Side-chain substitutions in a minibinder against a ubiquinone-binding protein

The target is a ubiquinone-binding protein from a Chromatiales bacterium: MRVVNRNALVPYSAEAMYRLVDNVESYPEFLPWCAAAELISRDTDELVAGLTIGYGALNSQFTTRNKLKPPEQMTMELLDGPFSSLEGVWSFGQVGEQGCEVKLHVEFEFSSAVQDALFGGTFELICNELIDAFIRRAHDLYG

The starting design is a 64-residue minibinder: SFLSREEFRREMRERFERIQRRLDERIEEYRRRGGGEDEEELRAVAKFILAFFAYMAAAAASSQ

Computed backbone of the complex, before any changes:
Amino acid sequence: MRVVNRNALVPYSAEAMYRLVDNVESYPEFLPWCAAAELISRDTDELVAGLTIGYGALNSQFTTRNKLKPPEQMTMELLDGPFSSLEGVWSFGQVGEQGCEVKLHVEFEFSSAVQDALFGGTFELICNELIDAFIRRAHDLYG
Amino acid sequence: SFLSREEFRREMRERFERIQRRLDERIEEYRRRGGGEDEEELRAVAKFILAFFAYMAAAAASSQ
């Protein structure tokens, strides 16, 4: 099993940062590879979404379950795919009156040793890049 | 310090394409060392990894 932990301090509230990750239905508007996003169900503390990814020859679908504890935490679980386990956790801790500590925790295990040997390091890099992209987006919207 | 919507989309496309190339290179190296028996499955796995990146990046990009 591999684990990635990253954190950052930003001058935006925990609620503002949480809102950035919550709106899955708008994804096709901003990303050239996201052909569709579908809300399958939503409850007070959980949502399930289906995403269709299309870019060139890439054509893939997958399903996530997100456990919601606004504004402090969102847990993301991939319900299908090549992993024996994959869980992502965004945490947003209020710091002072106007700031937030953003944390990303990812645990994953590929279904096979060959997959882990080929892709495990690249997947860790992807997870590291995601918090950077998220922070940059926050600065673009709120800064 | 502010990116336009177009600049953000271009940067995400560049990151996506860089990741795709890295995954393709790993599969090609595996194939050249005699491991090509699983190539179709490995390419399907690479597609899911790209899809996961797209999902997480979209979460970062979702505000209007």
């Amino acid at each position: 099993m591999r684990v990635v932990n990253r954190n950052a301090l930003v001058p935006y509230s925990a609620e503002a940062m949480y809102r950035l990750v919550d709106n899955v239905e708008s994804y096709p508007e901003f990303l050239p590879w996201c052909a569709a996003a579908e809300l399958i169900s939503r409850d007070t503390d959980e949502l399930v979404a289906g995403l269709t990814i299309g870019y060139g020859a890439l054509n893939s679908q997958f399903t996530t379950r997100n456990k919601l504890k606004p504004p402090e935490q969102m847990t993301m679980e991939l319900l299908d795919g090549p992993f024996s386990s994959l869980e992502g956790v965004w945490s947003f801790g209020q710091v002072g009156e106007q700031g937030c500590e953003v944390k990303l925790h990812v645990e994953f295990e590929f279904s096979s040793a060959v997959q882990d040997a080929l892709f495990g390091g690249t997947f860790e890099l992807i997870c590291n890049e995601l918090i950077d992209a998220f922070i940059r987006r926050a600065h673009d919207l709120y800064g | 310090s502010f990116l336009s919507r177009e600049e953000f989309r271009r940067e995400m496309r560049e990151r996506f394409e860089r990741i795709q190339r890295r995954l393709d290179e790993r599969i090609e190296e595996y194939r050249r060392r005699g491991g090509g028996e699983d190539e179709e499955e490995l390419r399907a796995v690479a597609k899911f990894i790209l899809a996961f990146f797209a999902y997480m990046a979209a979460a970062a990009a979702s505000s209007q």

The site is a hydrophobic groove between the target's strands and helices. The binder's second helix lies along it, against target residues such as Trp33, Phe62, Met76, Phe119 and Leu130, while its first helix runs alongside and reaches the charged Glu129 and Arg136. Every structure and binding effect described here, however plausible, is a computed prediction and has not been measured. Each variant is made from, and compared with, the best design so far, called the incumbent. Substitutions always refer to the binder.

We begin with Leu42→Val, Ala57→Trp and Ser62→Met, all in the second helix, which together are inferior by the score. Originally Leu42 rests on target Val114, Leu118 and Phe119, Ala57 meets target Trp33, and Ser62 hydrogen-bonds to the backbone of target Leu20. The variant cannot be placed reliably, so its contacts are unknown. Crowding by tryptophan is conceivable, but no single cause can be identified. The starting design remains the incumbent.

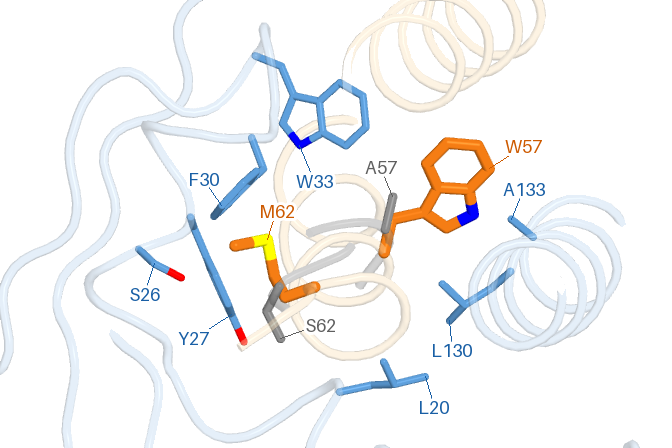
Ser62→Met and Ala57→Trp near target Leu20, Tyr27 and Trp33, with old side chains in gray, new ones in orange and target residues in blue. Each close-up shows one of several predicted models, with close polar atoms joined by dashes; only those that persist from model to model count as bonds in the text.

Gln64→Leu, at the binder's C-terminus, leaves predicted binding about the same. Glutamine has no persistent partner, and leucine only grazes target Arg19. A hydrophobic side chain probably gains little where so little can be buried, and it is not retained.

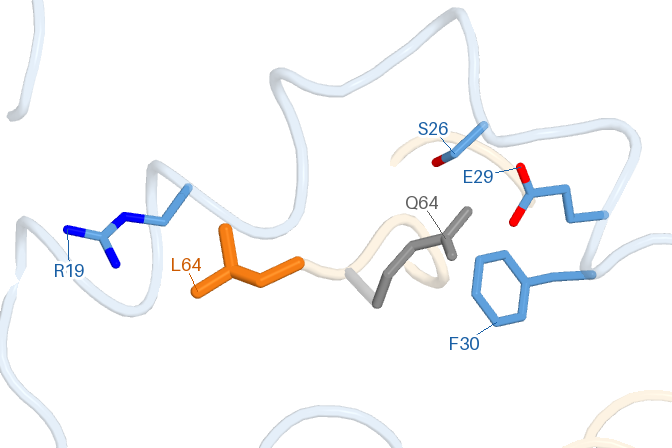
Gln64→Leu with target Arg19, Ser26, Glu29 and Phe30.

Tyr55→Ile, in the second helix, is predicted to strengthen binding. Tyrosine lies against target Leu51, Phe62, Thr64 and Met76 and hydrogen-bonds to Thr64 and Asn66. Isoleucine gives up those bonds, keeps the first three neighbors and trades Met76 for Leu78. A compact aliphatic group apparently suits these strands better, a reminder that hydrogen bonds alone do not make a good fit. This variant becomes the incumbent.

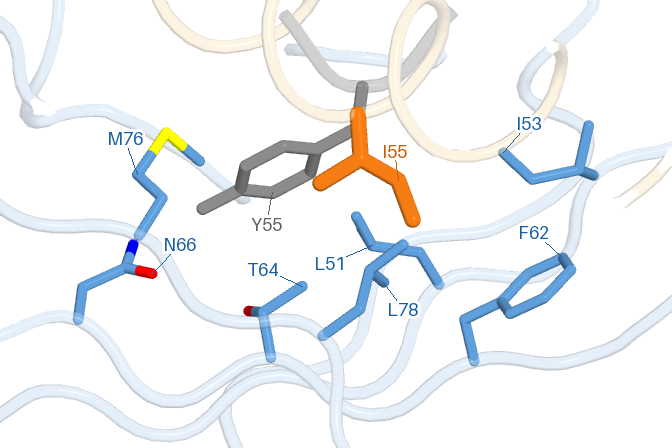
Tyr55→Ile among target Leu51, Phe62, Thr64, Asn66 and Leu78.

Near the end of the second helix, Ala59→Arg, Ala60→Leu and Ser63→Ala together prove superior by the score. Arg59 replaces small nonpolar contacts with a hydrogen bond to the backbone of target Val21. Leu60 adds target Ala133 to the existing contact with Phe134. The backbones of binder residues 60 and 63 now bond to target Arg137, the latter leaving target Asn23. Fuller packing and polar anchoring may both contribute, and all three substitutions are carried forward.

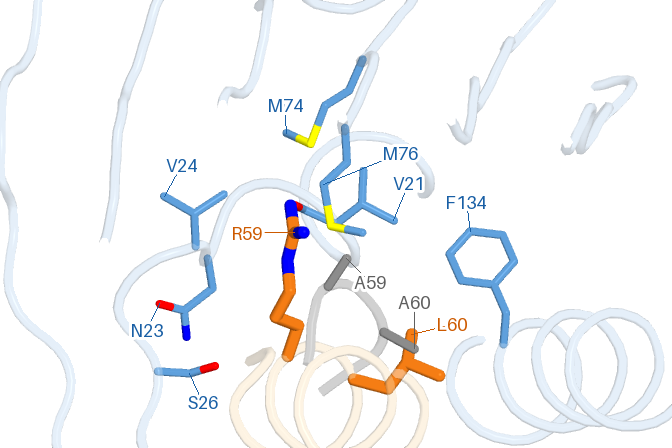
Ala59→Arg and Ala60→Leu beside target Val21, Met76 and Phe134.

With Phe16→Ala and Glu17→Asn in the first helix and Phe48→Leu in the second, predicted binding is much weaker. Ala16 still meets target Trp33 but loses target Tyr55, while Asn17 merely brushes target Pro32, where glutamate had no stable partner. Leu48 retains target Phe62 and exchanges Gly81 and Pro82 for Leu78. Removing two aromatic rings may leave the interface underfilled, although their effects cannot be separated. The incumbent stands.

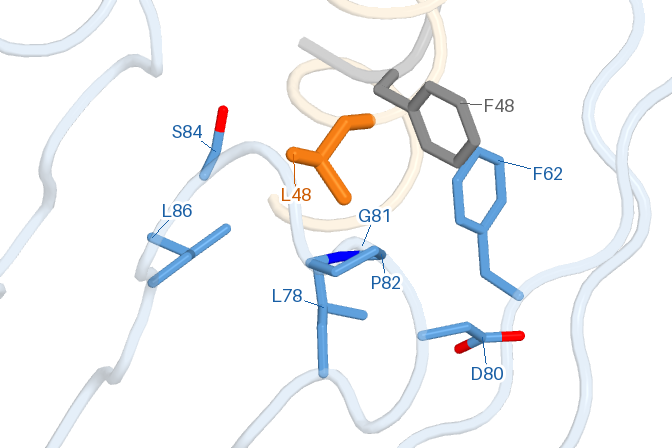
Phe48→Leu with target Phe62, Leu78, Gly81 and Pro82.

Phe16→Lys, Ile19→Leu and Arg22→Tyr, all in the first helix, make a variant far inferior by the score. Lys16 keeps target Trp33 and swaps the contact with target Tyr55 for a hydrogen bond to the Gly54 backbone. Leu19 meets target Ile126 as before, and Tyr22 keeps target Thr122 but loses Leu125. Binder Arg15 and Arg18 also lose their bonds to target Glu129, which may account for part of the decline. None is kept.

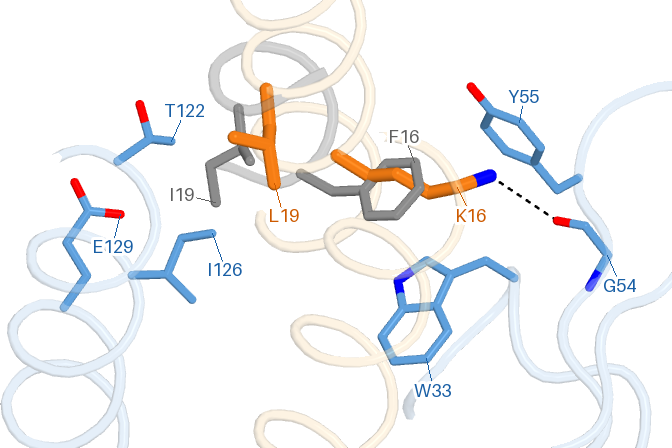
Phe16→Lys and Ile19→Leu near target Trp33, Gly54, Tyr55 and Ile126.

The combination of Ser1→Lys, Phe8→Leu and Ala54→Ser is predicted to weaken binding greatly. The N-terminal lysine, replacing a free serine, hardly reaches target Asp140. In the second helix, Ser54 adds a hydrogen bond to its neighbor, target Trp33. In the first, Phe8 had covered target Ala133, Arg136 and Arg137, whereas leucine meets only Phe30. A flat ring can lie well against arginine side chains, so its loss is a reasonable suspect. The set is discarded.

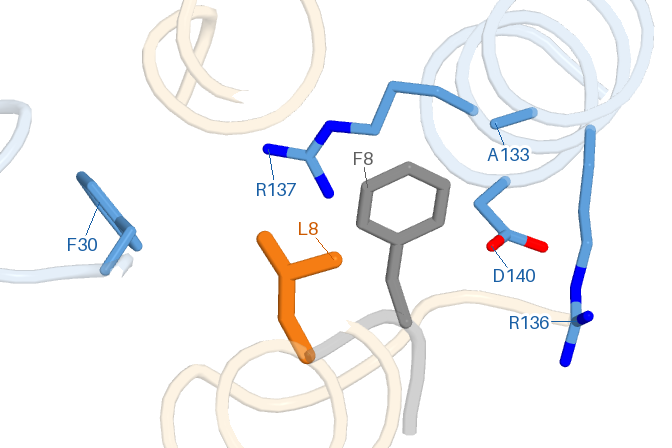
Phe8→Leu with target Phe30, Ala133, Arg136 and Arg137.

Lys47→Asp, Ile55→Arg and Ala in place of Arg59 (Arg59→Ala), all in the second helix, come out roughly level by the score. Residue 47 touches target Leu58 with either charge. Arg55 preserves contact with target Leu51 and Phe62 and bonds to the Val24 backbone, while Ala59 gives up the bond to target Val21 and forms a backbone bond to Asn23. Arginine's hydrocarbon stem may stand in for isoleucine, and its tip may compensate for the arginine removed. The incumbent is unchanged.

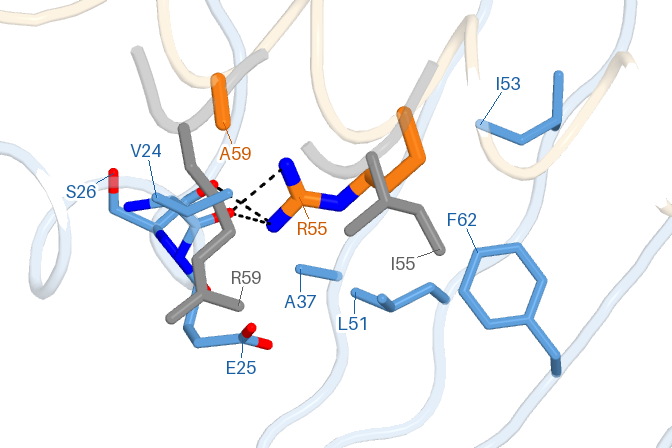
Ile55→Arg and Arg59→Ala near target Val24, Leu51, Ile53 and Phe62.

Predicted binding is far weaker after Glu11→Ile in the first helix and Glu41→Leu and Arg59→Phe in the second. Ile11 loses the salt bridge to target Arg136. Leu41 trades a hydrogen bond to target Gln115 for contact with Phe83, and Phe59 presses against target Val21 and Trp90 without arginine's hydrogen bond. The added hydrophobic contact seemingly cannot repay three lost polar interactions, and all three substitutions are dropped.

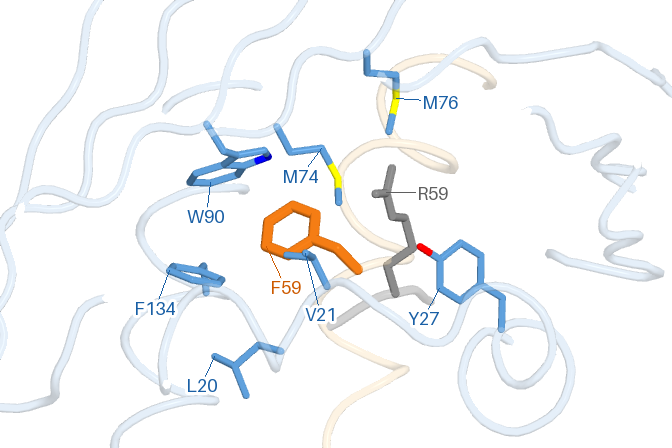
Arg59→Phe among target Val21, Met76 and Trp90.

Phe16→Arg in the first helix, with Lys47→Arg and Ile49→Leu in the second, is predicted to strengthen binding. Arg16 makes only glancing contact with target Trp33, but Arg47 moves from target Leu58 to target Tyr55, the ring that Phe16 used to cover. Leu49 keeps target Phe110, Phe119 and Phe123 and adds Phe83. A better fit in this aromatic cluster is plausible, though the credit belongs to the set. Evidently Phe16 is replaceable in this context. This is the new incumbent.

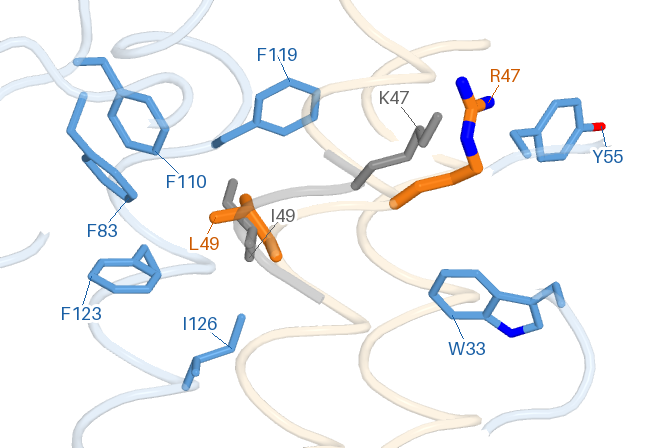
Ile49→Leu and Lys47→Arg with target Tyr55, Phe83, Phe110, Phe119 and Phe123.

Ile55→Ala, alone in the second helix, is far inferior by the score. Isoleucine in the incumbent touches target Leu31 and Leu51, whereas alanine sits by Trp33 and Gly54 in an altered pose, and binder Leu60 loses target Leu20. Since tyrosine, isoleucine and arginine all reach Leu51, a methyl group is probably too short to seat the helix here. Ile55 stays.

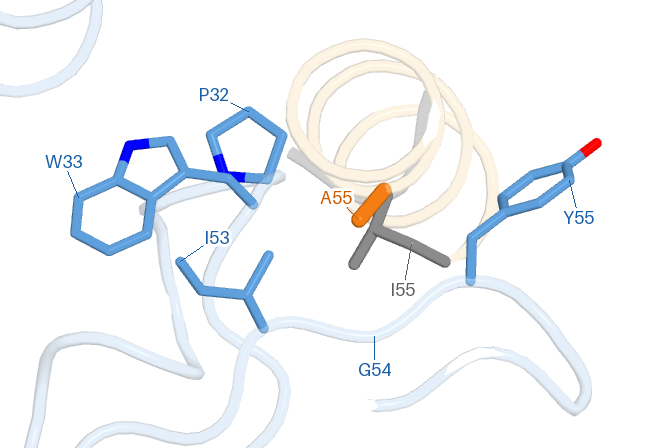
Ile55→Ala near target Trp33, Ile53 and Gly54, with the old binder laid onto the new pose.

Glu25→Arg in the first helix and Ala54→Asp in the second give stronger predicted binding. Residue 25 has no lasting target contact in either form. Ala54 only skims target Leu31, while aspartate lies against both Leu31 and Trp33, and binder Glu37 gains a hydrogen bond to target Ser112. The extra bulk may help, but the contacts do not explain why a charge suits these nonpolar neighbors. Both substitutions enter the incumbent.

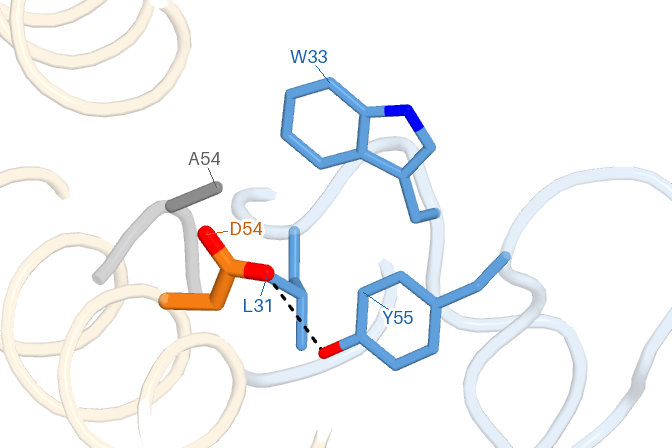
Ala54→Asp beside target Leu31, Trp33 and Tyr55.

Leu3→Lys, in the N-terminal loop, is predicted to have little effect on binding. Leucine touches target Asp140, but lysine finds no persistent partner despite that opposite charge. The position seems peripheral, and Leu3 remains.

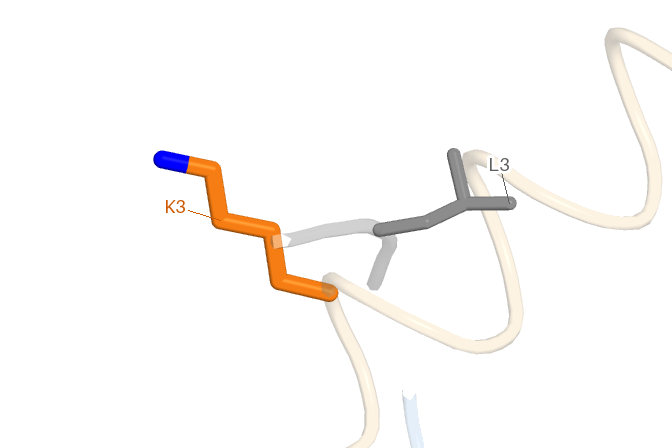
Leu3→Lys, with the old binder laid onto the new pose and no target residue close enough to draw.

The second-helix pair Leu49→Met and Phe53→Leu is predicted to weaken binding sharply. Met49 keeps target Phe110 and Phe119 but leaves Phe108 for Thr122, Phe123 and Ile126. Leu53 meets target Ile126 and Leu130 just as phenylalanine did. A flexible methionine and a smaller residue at 53 may fill the groove less snugly, even with more neighbors. Neither is adopted.

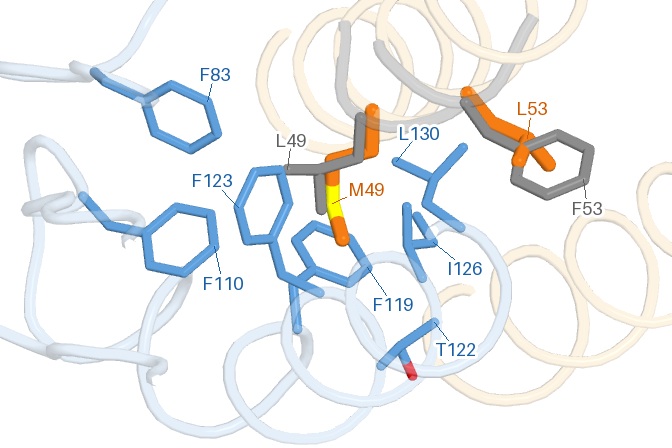
Leu49→Met and Phe53→Leu among target Phe110, Phe119, Phe123, Ile126 and Leu130.

When Leu49→Met is combined with Phe8→Tyr in the first helix and Ala58→Gly in the second, predicted binding is much weaker. Methionine again abandons target Phe108. Tyr8 retains target Arg137 but loses Ala133, and Gly58 loosens the contact with target Leu31; glycine also tends to destabilize helices. Met49 is common to two large declines, which casts suspicion on it without isolating it. The incumbent holds.

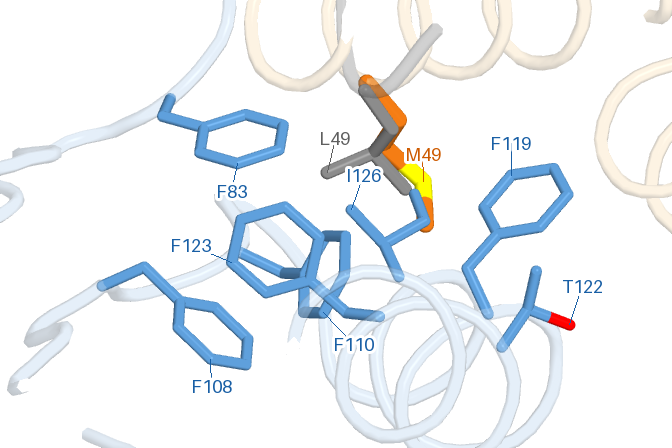
Leu49→Met with target Phe108, Phe110, Phe119 and Phe123.

Leu23→Lys and Tyr30→Ile in the first helix, plus Ile55→Val in the second, are far inferior by the score. In the incumbent, Leu23 covers target Phe119 and Thr122, Tyr30 covers target Val114 and Leu118, and Ile55 meets target Leu51 and Ile53. No dependable binding arrangement emerges for the variant. Placing a charge on a nonpolar patch while trimming two other contacts could explain this. The variant is set aside.

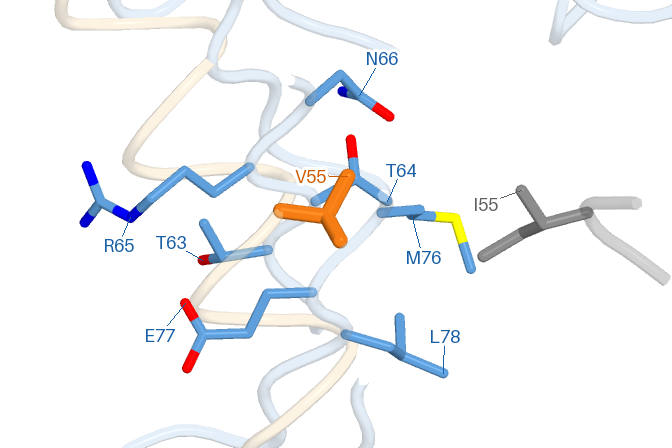
Ile55→Val near target Thr64, Asn66, Met76 and Leu78, with the variant laid onto the earlier design's pose.

Arg16→Phe and Asp24→Glu in the first helix, with Arg47→Lys in the second, are predicted to weaken binding severely. Beforehand, Arg16 touches target Trp33, Asp24 has no stable partner, and Arg47 lies against target Tyr55 while hydrogen-bonding to Ser60. The variant's placement is too uncertain to read. Phe16 and Lys47 both served in earlier incumbents, so their effect may depend on the surrounding sequence; the contacts cannot settle this. The incumbent is retained.

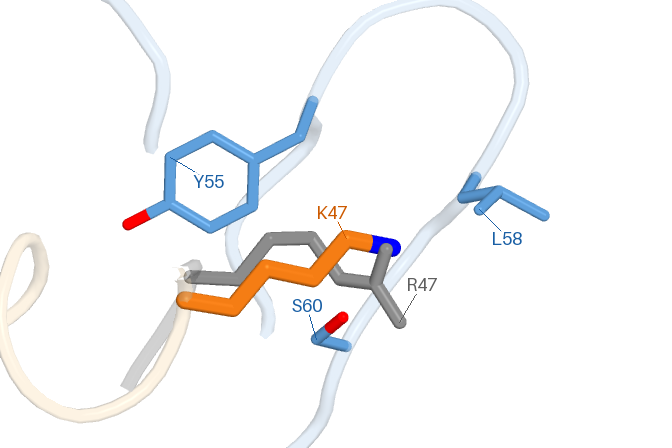
Arg47→Lys near target Tyr55, Leu58 and Ser60, with the variant laid onto the earlier design's pose.

Phe52→Leu, in the middle of the second helix, yields weaker predicted binding. Phenylalanine spans the groove, touching target Met76, Leu86 and Val106 on the strands and Ile126 and Leu130 on the opposing helix. Leucine meets Phe62 and Phe123 instead. This single substitution suggests that the pocket needs the ring's size and shape as well as its hydrophobicity, and Phe52 stays.

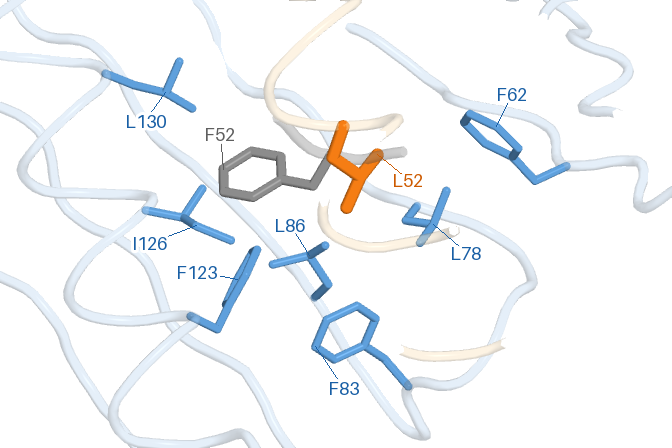
Phe52→Leu among target Phe62, Leu86, Phe123, Ile126 and Leu130.

The best design overall carries Phe16→Arg, Glu25→Arg, Lys47→Arg, Ile49→Leu, Ala54→Asp, Tyr55→Ile, Ala59→Arg, Ala60→Leu and Ser63→Ala. Its predicted binding is far stronger than that of the starting design, and its interface is modelled with confidence.

Its sequence is: SFLSREEFRREMRERRERIQRRLDRRIEEYRRRGGGEDEEELRAVARFLLAFFDIMAARLASAQ

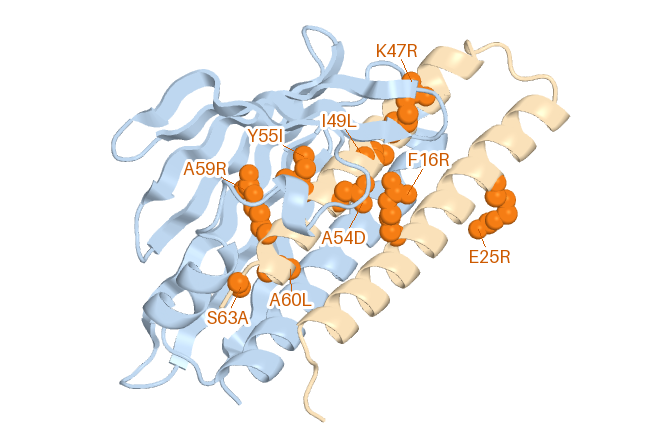
The whole final complex, with the target pale blue, the binder pale orange and side chains that differ from the start as orange spheres.

For this target, the predictions favor a second helix that fills the groove with well-fitted hydrophobic side chains. Single substitutions give the clearest evidence: phenylalanine at binder position 52, and isoleucine at 55, which outperforms both tyrosine and alanine. Grouped substitutions lend weaker support to Phe48 against the target's strands, Leu49 among its phenylalanines, Phe53 against its Ile126 and Leu130, and Leu60 beside its Phe134. On the first helix, they favor keeping Phe8, Leu23 and Tyr30.

Around this core, the predictions favor polar side chains with partners: binder Glu11 with target Arg136, binder Glu41 with target Gln115, binder Arg47 with target Tyr55 and Ser60, and binder Arg59, which finally bonds to target Asn66. Arg16, Arg25, Asp54 and Ala63 accompany gains, but their individual roles are unresolved, and the changes tried at positions 3 and 64 make little difference. The predictions argue against shrinking core side chains, replacing paired polar residues with hydrophobic ones and, more tentatively, placing methionine at 49 or lysine at 23.